The target is a small protein containing a DUF2283 domain. The binder, a nanobody, meets it across several strands and their adjoining loops, a surface that mixes hydrophobic and acidic side chains.

Target sequence: MKVIYDSETDTLTVVFTDTPVAESDEDKPGVILDYDAAGNLVSLEILDASRRVGLPHGIEYQVIPSGVSL

Starting nanobody: QVQLVESGGGLVQAGGSLRLSCAASGRTSSIYGIGWFRQAQGKEREFVATIIWISGLQYYTNSVKGRFTISRDDATNTVYLQMNSLKPEDTAIYYCAALTKRKADSWKDPEYFDYWGQGTQVTVSS

Computed backbone of the complex, before any changes:
Amino acid sequence: MKVIYDSETDTLTVVFTDTPVAESDEDKPGVILDYDAAGNLVSLEILDASRRVGLPHGIEYQVIPSGVSL
Amino acid sequence: QVQLVESGGGLVQAGGSLRLSCAASGRTSSIYGIGWFRQAQGKEREFVATIIWISGLQYYTNSVKGRFTISRDDATNTVYLQMNSLKPEDTAIYYCAALTKRKADSWKDPEYFDYWGQGTQVTVSS
């Protein structure tokens, strides 16, 4: 999984897999969902990201193991 | 202010392979990606493949999936189209183009590409 911010285009991208995109959807303007041929989510793209999500100063990633209560 | 130069076209027998190159120069940091389009004689220009410059996301038209591969070389600002298992219906002028606007369907729509190369001929003989 890759999280990429491009300051030149003000675009935040989360890439979940390396498979080719077969279909894209933009139900909310400026938020693009990309899907592979099987319908799996390949990526999420946020355009004008500095105005939409207030550019993150950090990213917290947590994996909660099976059978562990938090 | 983006210049695109295609190369690698030619004559090949059916079942053969060719690799097209698209060298990009100028203000390339502001484009979203590079796409390939093709135009057969008497037909409209059609989408082939696009790669997003930074993320590496790849898009293909259905008729070329599994046969064509788009890739980028960061060191040379060059995009490649590897064309395998070529068929006579792949015969066309191939154009590379720079994607300058981003929407869900912009990767396949020539209206969102503002800079175009001059084209390179690909001819696949039976």

All structures and outcomes here come from computation, and no affinity has been measured. Residues are numbered sequentially along each chain, without an antibody scheme. Mutations are always in the nanobody, and each mutant is compared with the parent sequence, the best design so far.

## Mutant 1

Lys103Arg and Trp107Tyr alter CDR3, where Lys103 grazes target Glu26 and Ile32 and Trp107 hydrogen-bonds to target Ser24. Predicted affinity is lower. No reliable pose emerges, so contacts cannot explain the loss.

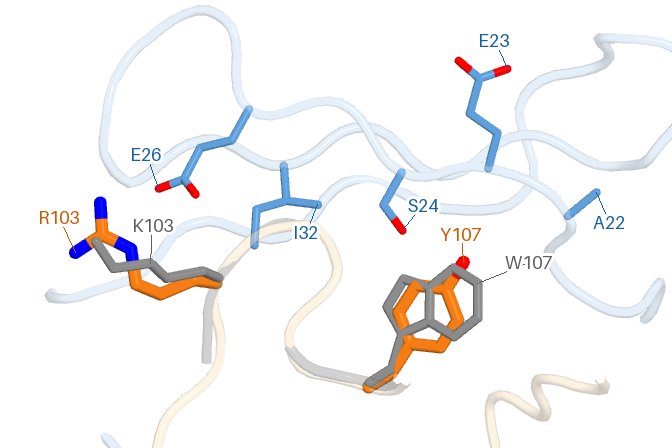
Lys103Arg and Trp107Tyr near target Ser24, Glu26 and Ile32, with old side chains gray, new ones orange and target residues blue. Here and below, any dashes link polar atoms that lie close in one sampled model; the text counts only contacts that most of the models share.

## Mutant 2

Ile54Val and Gln58Thr in CDR2 accompany Lys103Asn. Ile54 rests against target Asp6, and Gln58 forms a backbone-to-backbone hydrogen bond with target Val21. The trio is predicted to diminish binding. Its pose is uncertain, leaving the cause open.

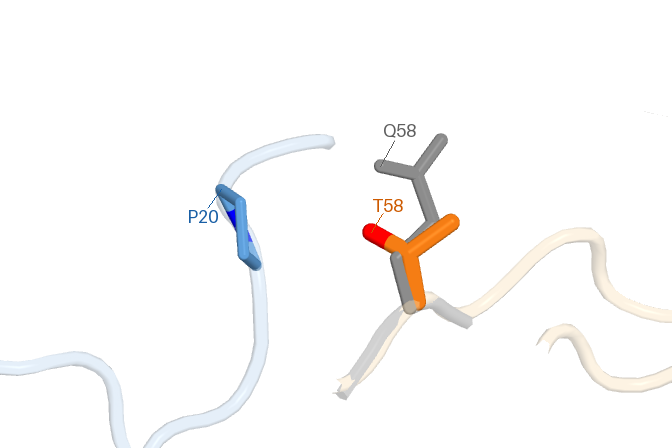
Gln58Thr beside target Pro20.

## Mutant 3

Ile54Val and Gln58Thr now appear alone, at the same contacts with target Asp6 and Val21. Predicted affinity is essentially unchanged. Both contacts survive, as suits a modest trim and a bond between backbones. The previous loss therefore seems to involve Lys103Asn, at least in that combination.

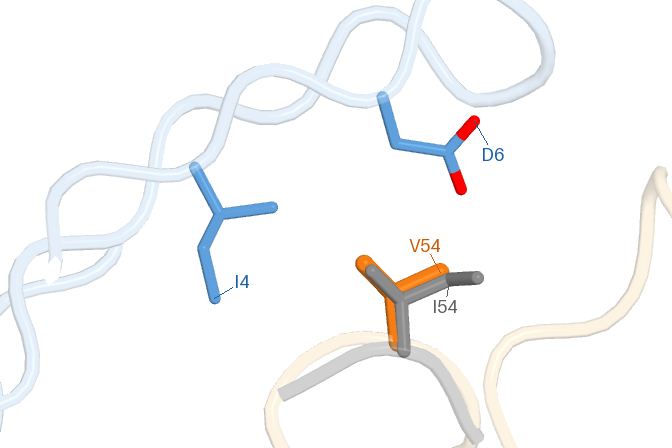
Ile54Val beside target Ile4 and Asp6.

## Mutant 4

Ile54Leu reshapes the contact with target Asp6, while Ser55Arg enlarges a residue that brushes target Lys2, Ile4, Thr13 and Val15. Predicted affinity is far lower, with no dependable pose. A long, charged arginine may fit poorly against these largely uncharged strands, though leucine could also contribute.

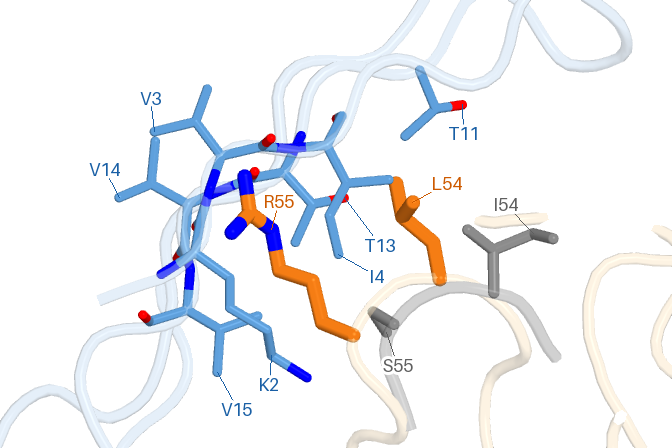
Ile54Leu and Ser55Arg, overlaid on the parent pose, near target Ile4, Thr13 and Val15.

## Mutant 5

Lys103Arg and Trp107Tyr return at the contacts with target Glu26, Ile32 and Ser24, joined by Asp105Gly, whose aspartate has no steady partner. This set is predicted to diminish binding sharply, and its placement is unresolved. The drop exceeds that of mutant 1, suggesting that glycine loosens CDR3.

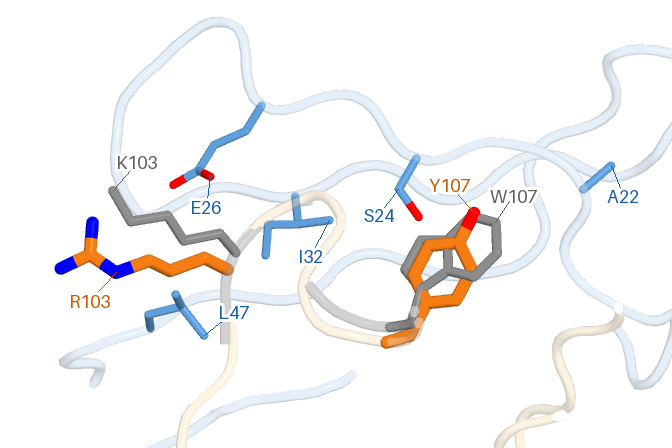
Lys103Arg and Trp107Tyr near target Ser24, Glu26 and Ile32.

## Mutant 6

Ser30Asp and Tyr32Asp change CDR1, where Ser30 skims target Thr9 and Tyr32 presses against it. Predicted affinity is lower. Without a trustworthy pose the reason is tentative, but the pair removes an aromatic ring and brings two negative charges toward an already acidic loop.

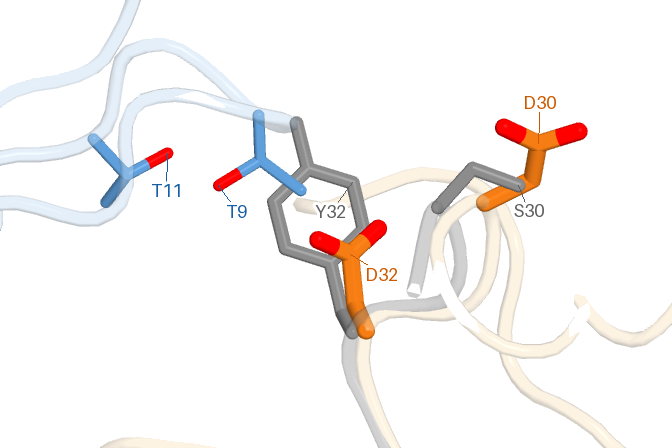
Ser30Asp and Tyr32Asp near target Thr9 and Thr11.

## Mutant 7

Arg102Leu replaces a residue that lies against target Ile32 and Leu47 and forms a salt bridge with target Glu45. Ala104Lys replaces one nestled against target Ser24, Asp25 and Glu26. Predicted affinity is much lower, and no convincing complex forms. Leucine cannot keep the salt bridge, and lysine may crowd the alanine's niche.

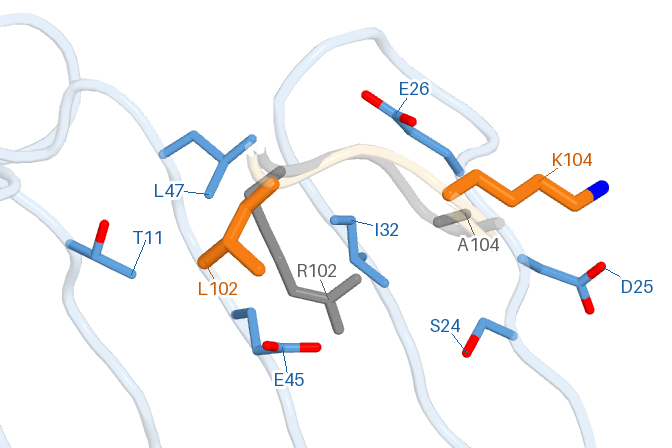
Arg102Leu and Ala104Lys among target Ser24, Glu26, Ile32 and Glu45.

## Mutant 8

Tyr32Phe removes the hydroxyl from the ring touching target Thr9, and Lys103Asn shortens the residue grazing target Glu26 and Ile32. Together they are predicted to boost binding, and this mutant becomes the parent sequence.

Phe32 keeps its contact, Asn103 also brushes target Leu47, and Trp107 loses its hydrogen bond to target Ser24. Since Lys103Asn did not help in mutant 2, the less polar ring is a plausible contributor, but neither mutation is tested alone.

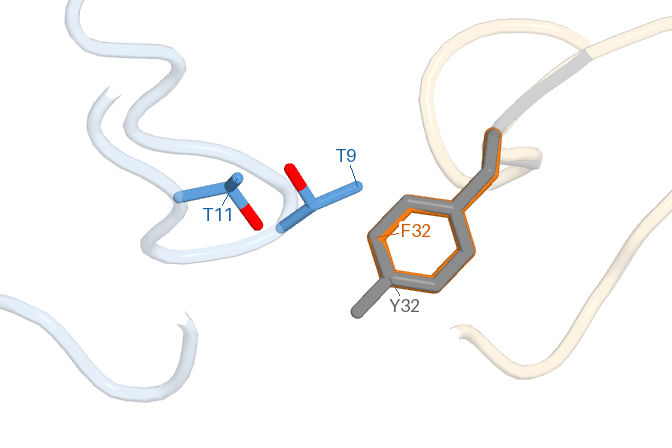
Tyr32Phe beside target Thr9 and Thr11.

## Mutant 9

Ser29Gly, Ser55Asp and Asn103Leu span all three CDRs. Ser29 touches target Glu8, Ser55 now rests on target Thr13, and Asn103 makes only glancing contacts. Predicted affinity is far lower, with the pose in doubt. One possible cost is burying an aspartate against target strands that also carry Glu45.

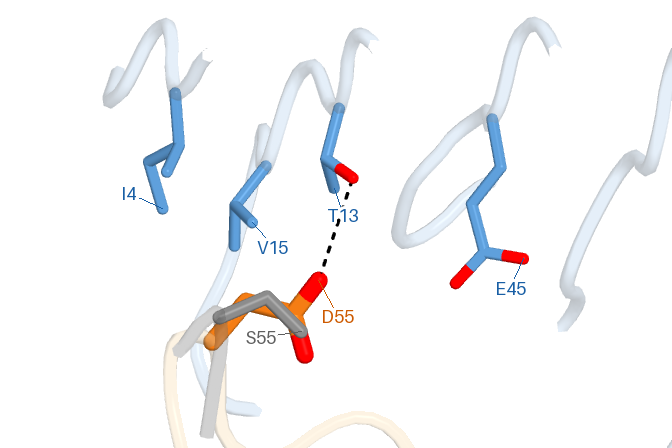
Ser55Asp near target Thr13, Val15 and Glu45.

## Mutant 10

Arg102Met changes the salt-bridge partner of target Glu45, and Trp107Leu changes a residue now only skimming target Ser24. The pair is predicted to diminish binding greatly and yields no credible pose. Methionine could mimic arginine's hydrocarbon stem but not its charge, so, as in mutant 7, the missing salt bridge is a likely factor.

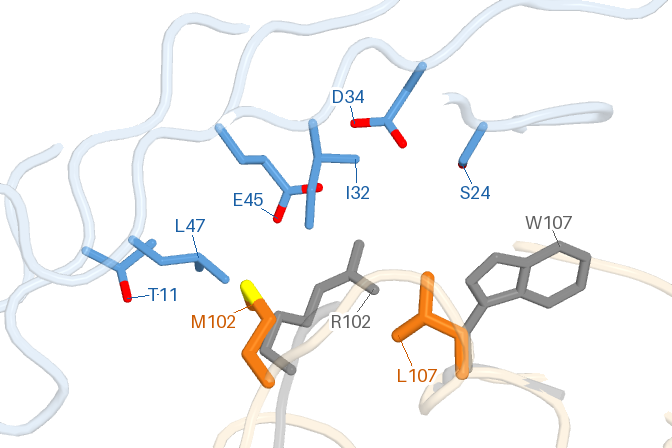
Arg102Met and Trp107Leu, overlaid on the parent pose, near target Ser24, Ile32 and Glu45.

## Mutant 11

Ile54Val revisits the contact with target Asp6, Gly56Leu adds a side chain where there is no steady contact, and Trp107Phe shrinks the ring near target Ser24. Predicted affinity is higher, and all three pass into the parent sequence.

Val54 still meets target Asp6, neither Leu56 nor Phe107 has a lasting partner, and Ala104 gains packing against target Ile32. The benefit may arise indirectly, through loop shape.

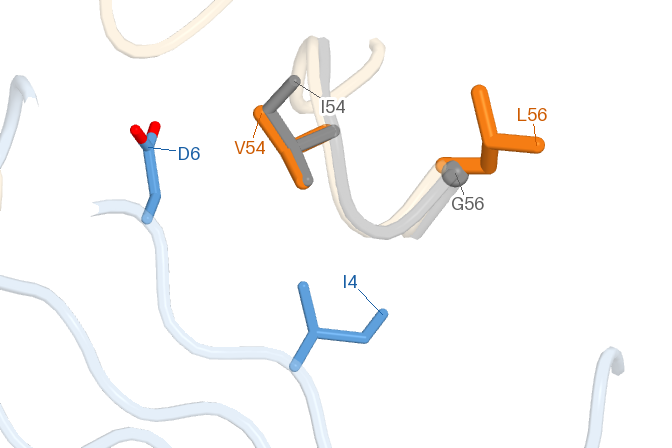
Ile54Val and Gly56Leu near target Ile4 and Asp6.

## Mutant 12

Ile52Ala in CDR2 and Thr100Leu in CDR3 change residues without steady target contacts, while Gln58Thr revisits the backbone bond to target Val21. The combination is predicted to boost binding and becomes the parent sequence.

Positions 52 and 100 still lack partners, and Thr58 keeps the bond. Elsewhere, Phe32 gains target Thr11, Ser55 eases off target Thr13, and Leu57 trades target Ser43 and Glu45 for Val15 and Val42. The loops may have resettled, giving Leu57 more suitably hydrophobic neighbors.

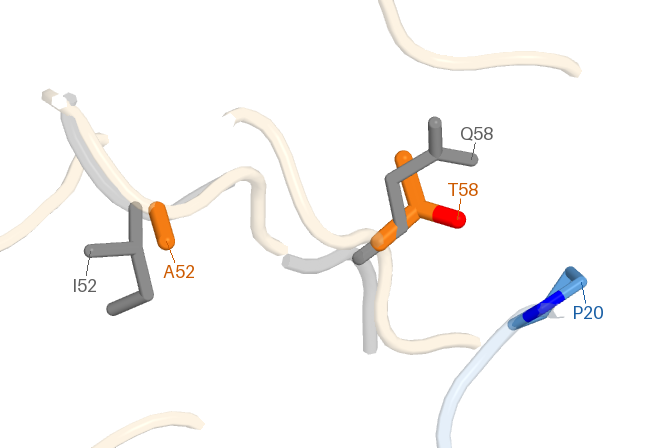
Ile52Ala and Gln58Thr, with target Pro20.

## Mutant 13

Phe32Tyr, Ala104Ile and Phe107Tyr each add bulk. Phe32 covers target Thr9 and Thr11, Ala104 packs against target Ser24 through Glu26, and Phe107 has no steady partner. Predicted affinity is much lower.

Tyr32 exchanges its packing for a hydrogen bond to target Glu45, and Ile104 loses alanine's backbone bond to target Glu26. Leu57 leaves target Val42, and Lys108 loses a hydrogen bond to the backbone of target Ala22. The added bulk may displace the loops.

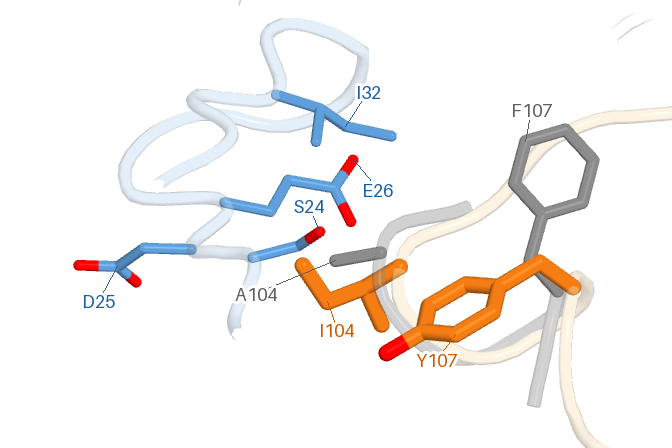
Ala104Ile and Phe107Tyr near target Ser24, Asp25, Glu26 and Ile32.

## Mutant 14

Ser55Gly, Tyr59Leu and Asn103Ser all shorten side chains. Tyr59 lies against target Val21, while Ser55 and Asn103 touch the target only lightly. Binding is predicted to diminish steeply, and the pose is unreliable. Losing the broad ring may matter, as may extra flexibility in CDR2.

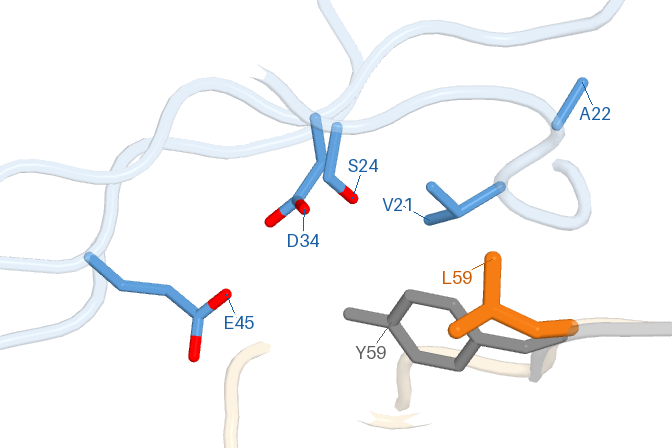
Tyr59Leu, overlaid on the parent pose, near target Val21 and Asp34.

## Mutant 15

Thr58Gln restores the original residue at the backbone bond to target Val21, and Asn103Arg lengthens the one grazing target Glu26 and Ile32. Predicted affinity is lower. The bond persists and Arg103 adds only a faint touch on target Leu47, so contacts do not explain the decline.

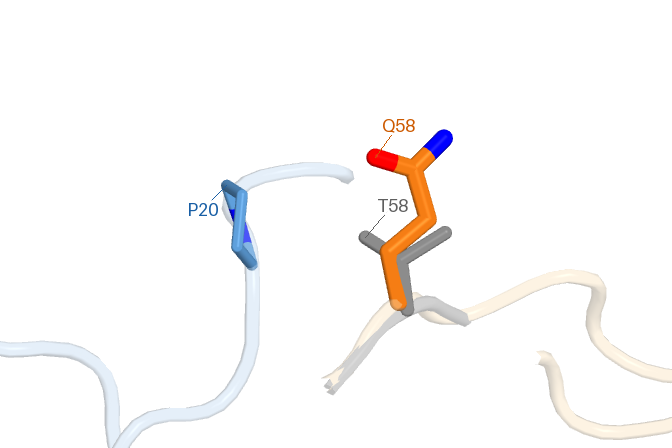
Thr58Gln beside target Pro20.

## Mutant 16

Arg27Asn changes a CDR1 residue that forms a salt bridge with target Glu8. Thr58Trp and Ala104Tyr place rings at the backbone bonds to target Val21 and Glu26. This set is predicted to diminish binding markedly.

Both bonds remain and Trp58 gains target Pro20, but Asn27 has no partner, Tyr104 loses target Asp25, and Leu57 leaves target Val42. The lost charge pair and crowding may both contribute.

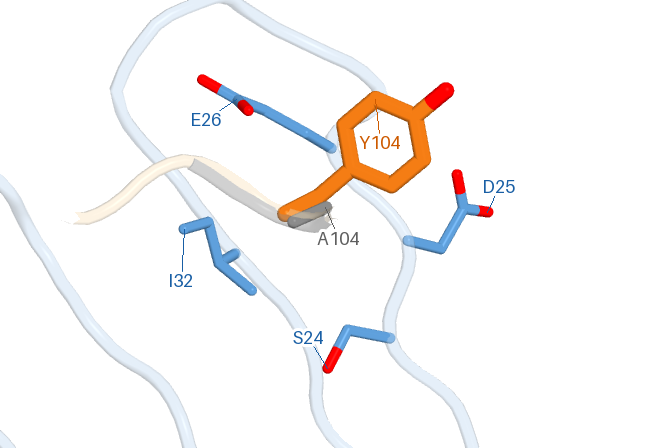
Ala104Tyr near target Ser24, Asp25 and Glu26.

## Mutant 17

Ile31Asn alters a CDR1 residue skimming target Thr9, and Tyr59Trp enlarges the ring on target Val21. Predicted affinity is far lower. Both contacts persist and Arg102 gains a hydrogen bond to target Ser24, yet Phe32 loses both target threonines and Leu57 loses target Val42. Either mutation might disturb that packing from a distance.

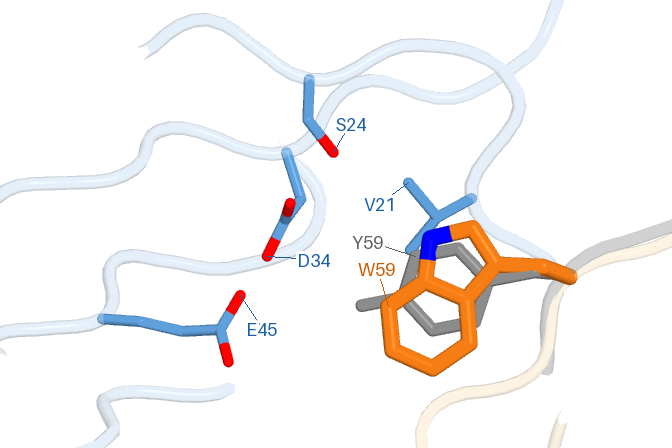
Tyr59Trp near target Val21, Ser24 and Asp34.

## Mutant 18

Phe32Tyr and Phe107Tyr add hydroxyls to the ring on target Thr9 and Thr11 and to the unpartnered CDR3 ring. They are predicted to diminish binding.

Tyr32 keeps only target Thr9, and Tyr107 brushes target Ala22 and Ser24. Again Leu57 loses target Val42, and Lys108 its bond to target Ala22. Mutant 13 differs only by Ala104Ile and falls further, suggesting that isoleucine carries its own cost.

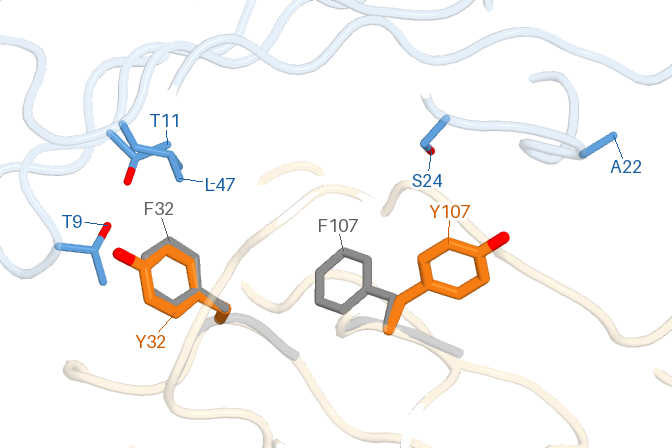
Phe32Tyr and Phe107Tyr near target Thr9, Thr11, Ala22 and Ser24.

## Mutant 19

Phe32Tyr, at target Thr9 and Thr11, joins Leu56Gly, at a position without steady contacts, and Asn103Arg, near target Glu26 and Ile32. Predicted affinity is much lower. Gly56 stays unpartnered, Arg103 remains peripheral, and Tyr32 again abandons its packing to hydrogen-bond with target Glu45. The hydroxyl may draw the ring away from the threonines, though the other mutations could share the cost.

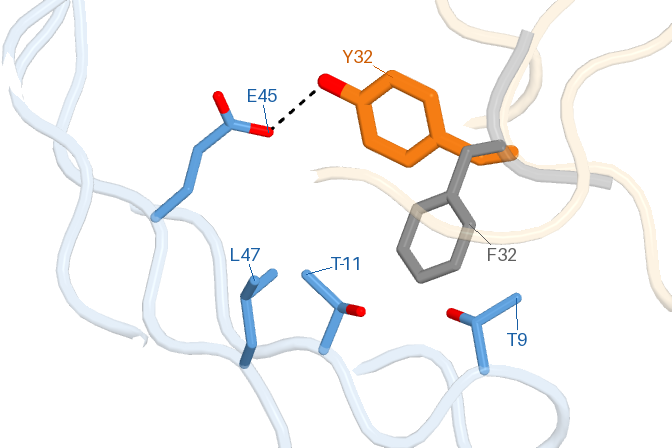
Phe32Tyr among target Thr9, Thr11 and Glu45.

## What the target favors

The best design is mutant 12, which carries Tyr32Phe, Ile52Ala, Ile54Val, Gly56Leu, Gln58Thr, Thr100Leu, Lys103Asn and Trp107Phe. Its predicted affinity is far higher than that of the starting nanobody, although the modelled interface is only moderately certain.

Final nanobody: QVQLVESGGGLVQAGGSLRLSCAASGRTSSIFGIGWFRQAQGKEREFVATIAWVSLLTYYTNSVKGRFTISRDDATNTVYLQMNSLKPEDTAIYYCAALLKRNADSFKDPEYFDYWGQGTQVTVSS

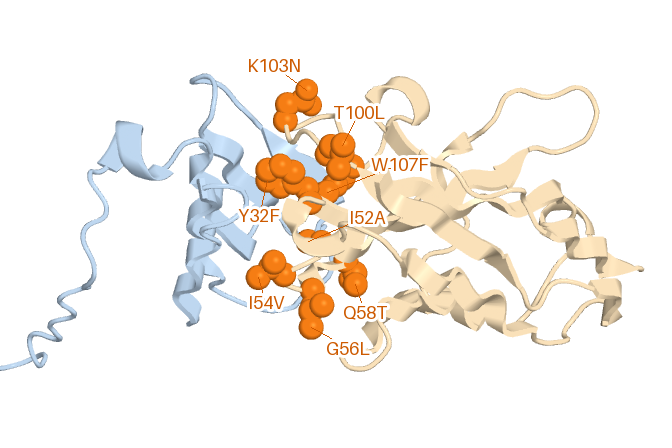
The final complex, with the target pale blue, the nanobody pale orange and side chains that differ from the start as orange spheres.

Because mutations came in groups, preferences at single positions are inferences. The predictions favor arginines facing the target's acids: Arg27 pairs with target Glu8, and Arg102 pairs with target Asp34 and Glu45 while lying across target Ile32 and Leu47. They also favor well-fitted packing, with Phe32 on target Thr9 and Thr11, Leu57 on target Val15 and Val42, and Tyr59 and framework Tyr60 on target Val21 and Pro20.

Hydrogen bonds complete the modelled interface, joining the backbone of position 58 to target Val21, the backbone of a small Ala104 to target Glu26, and Lys108 to the backbone of target Ala22.

The predictions argue against neutralizing either arginine, adding acids to CDR1, enlarging Ala104, replacing Ser55 or Tyr59, placing arginine at 103, or returning a hydroxyl to Phe32.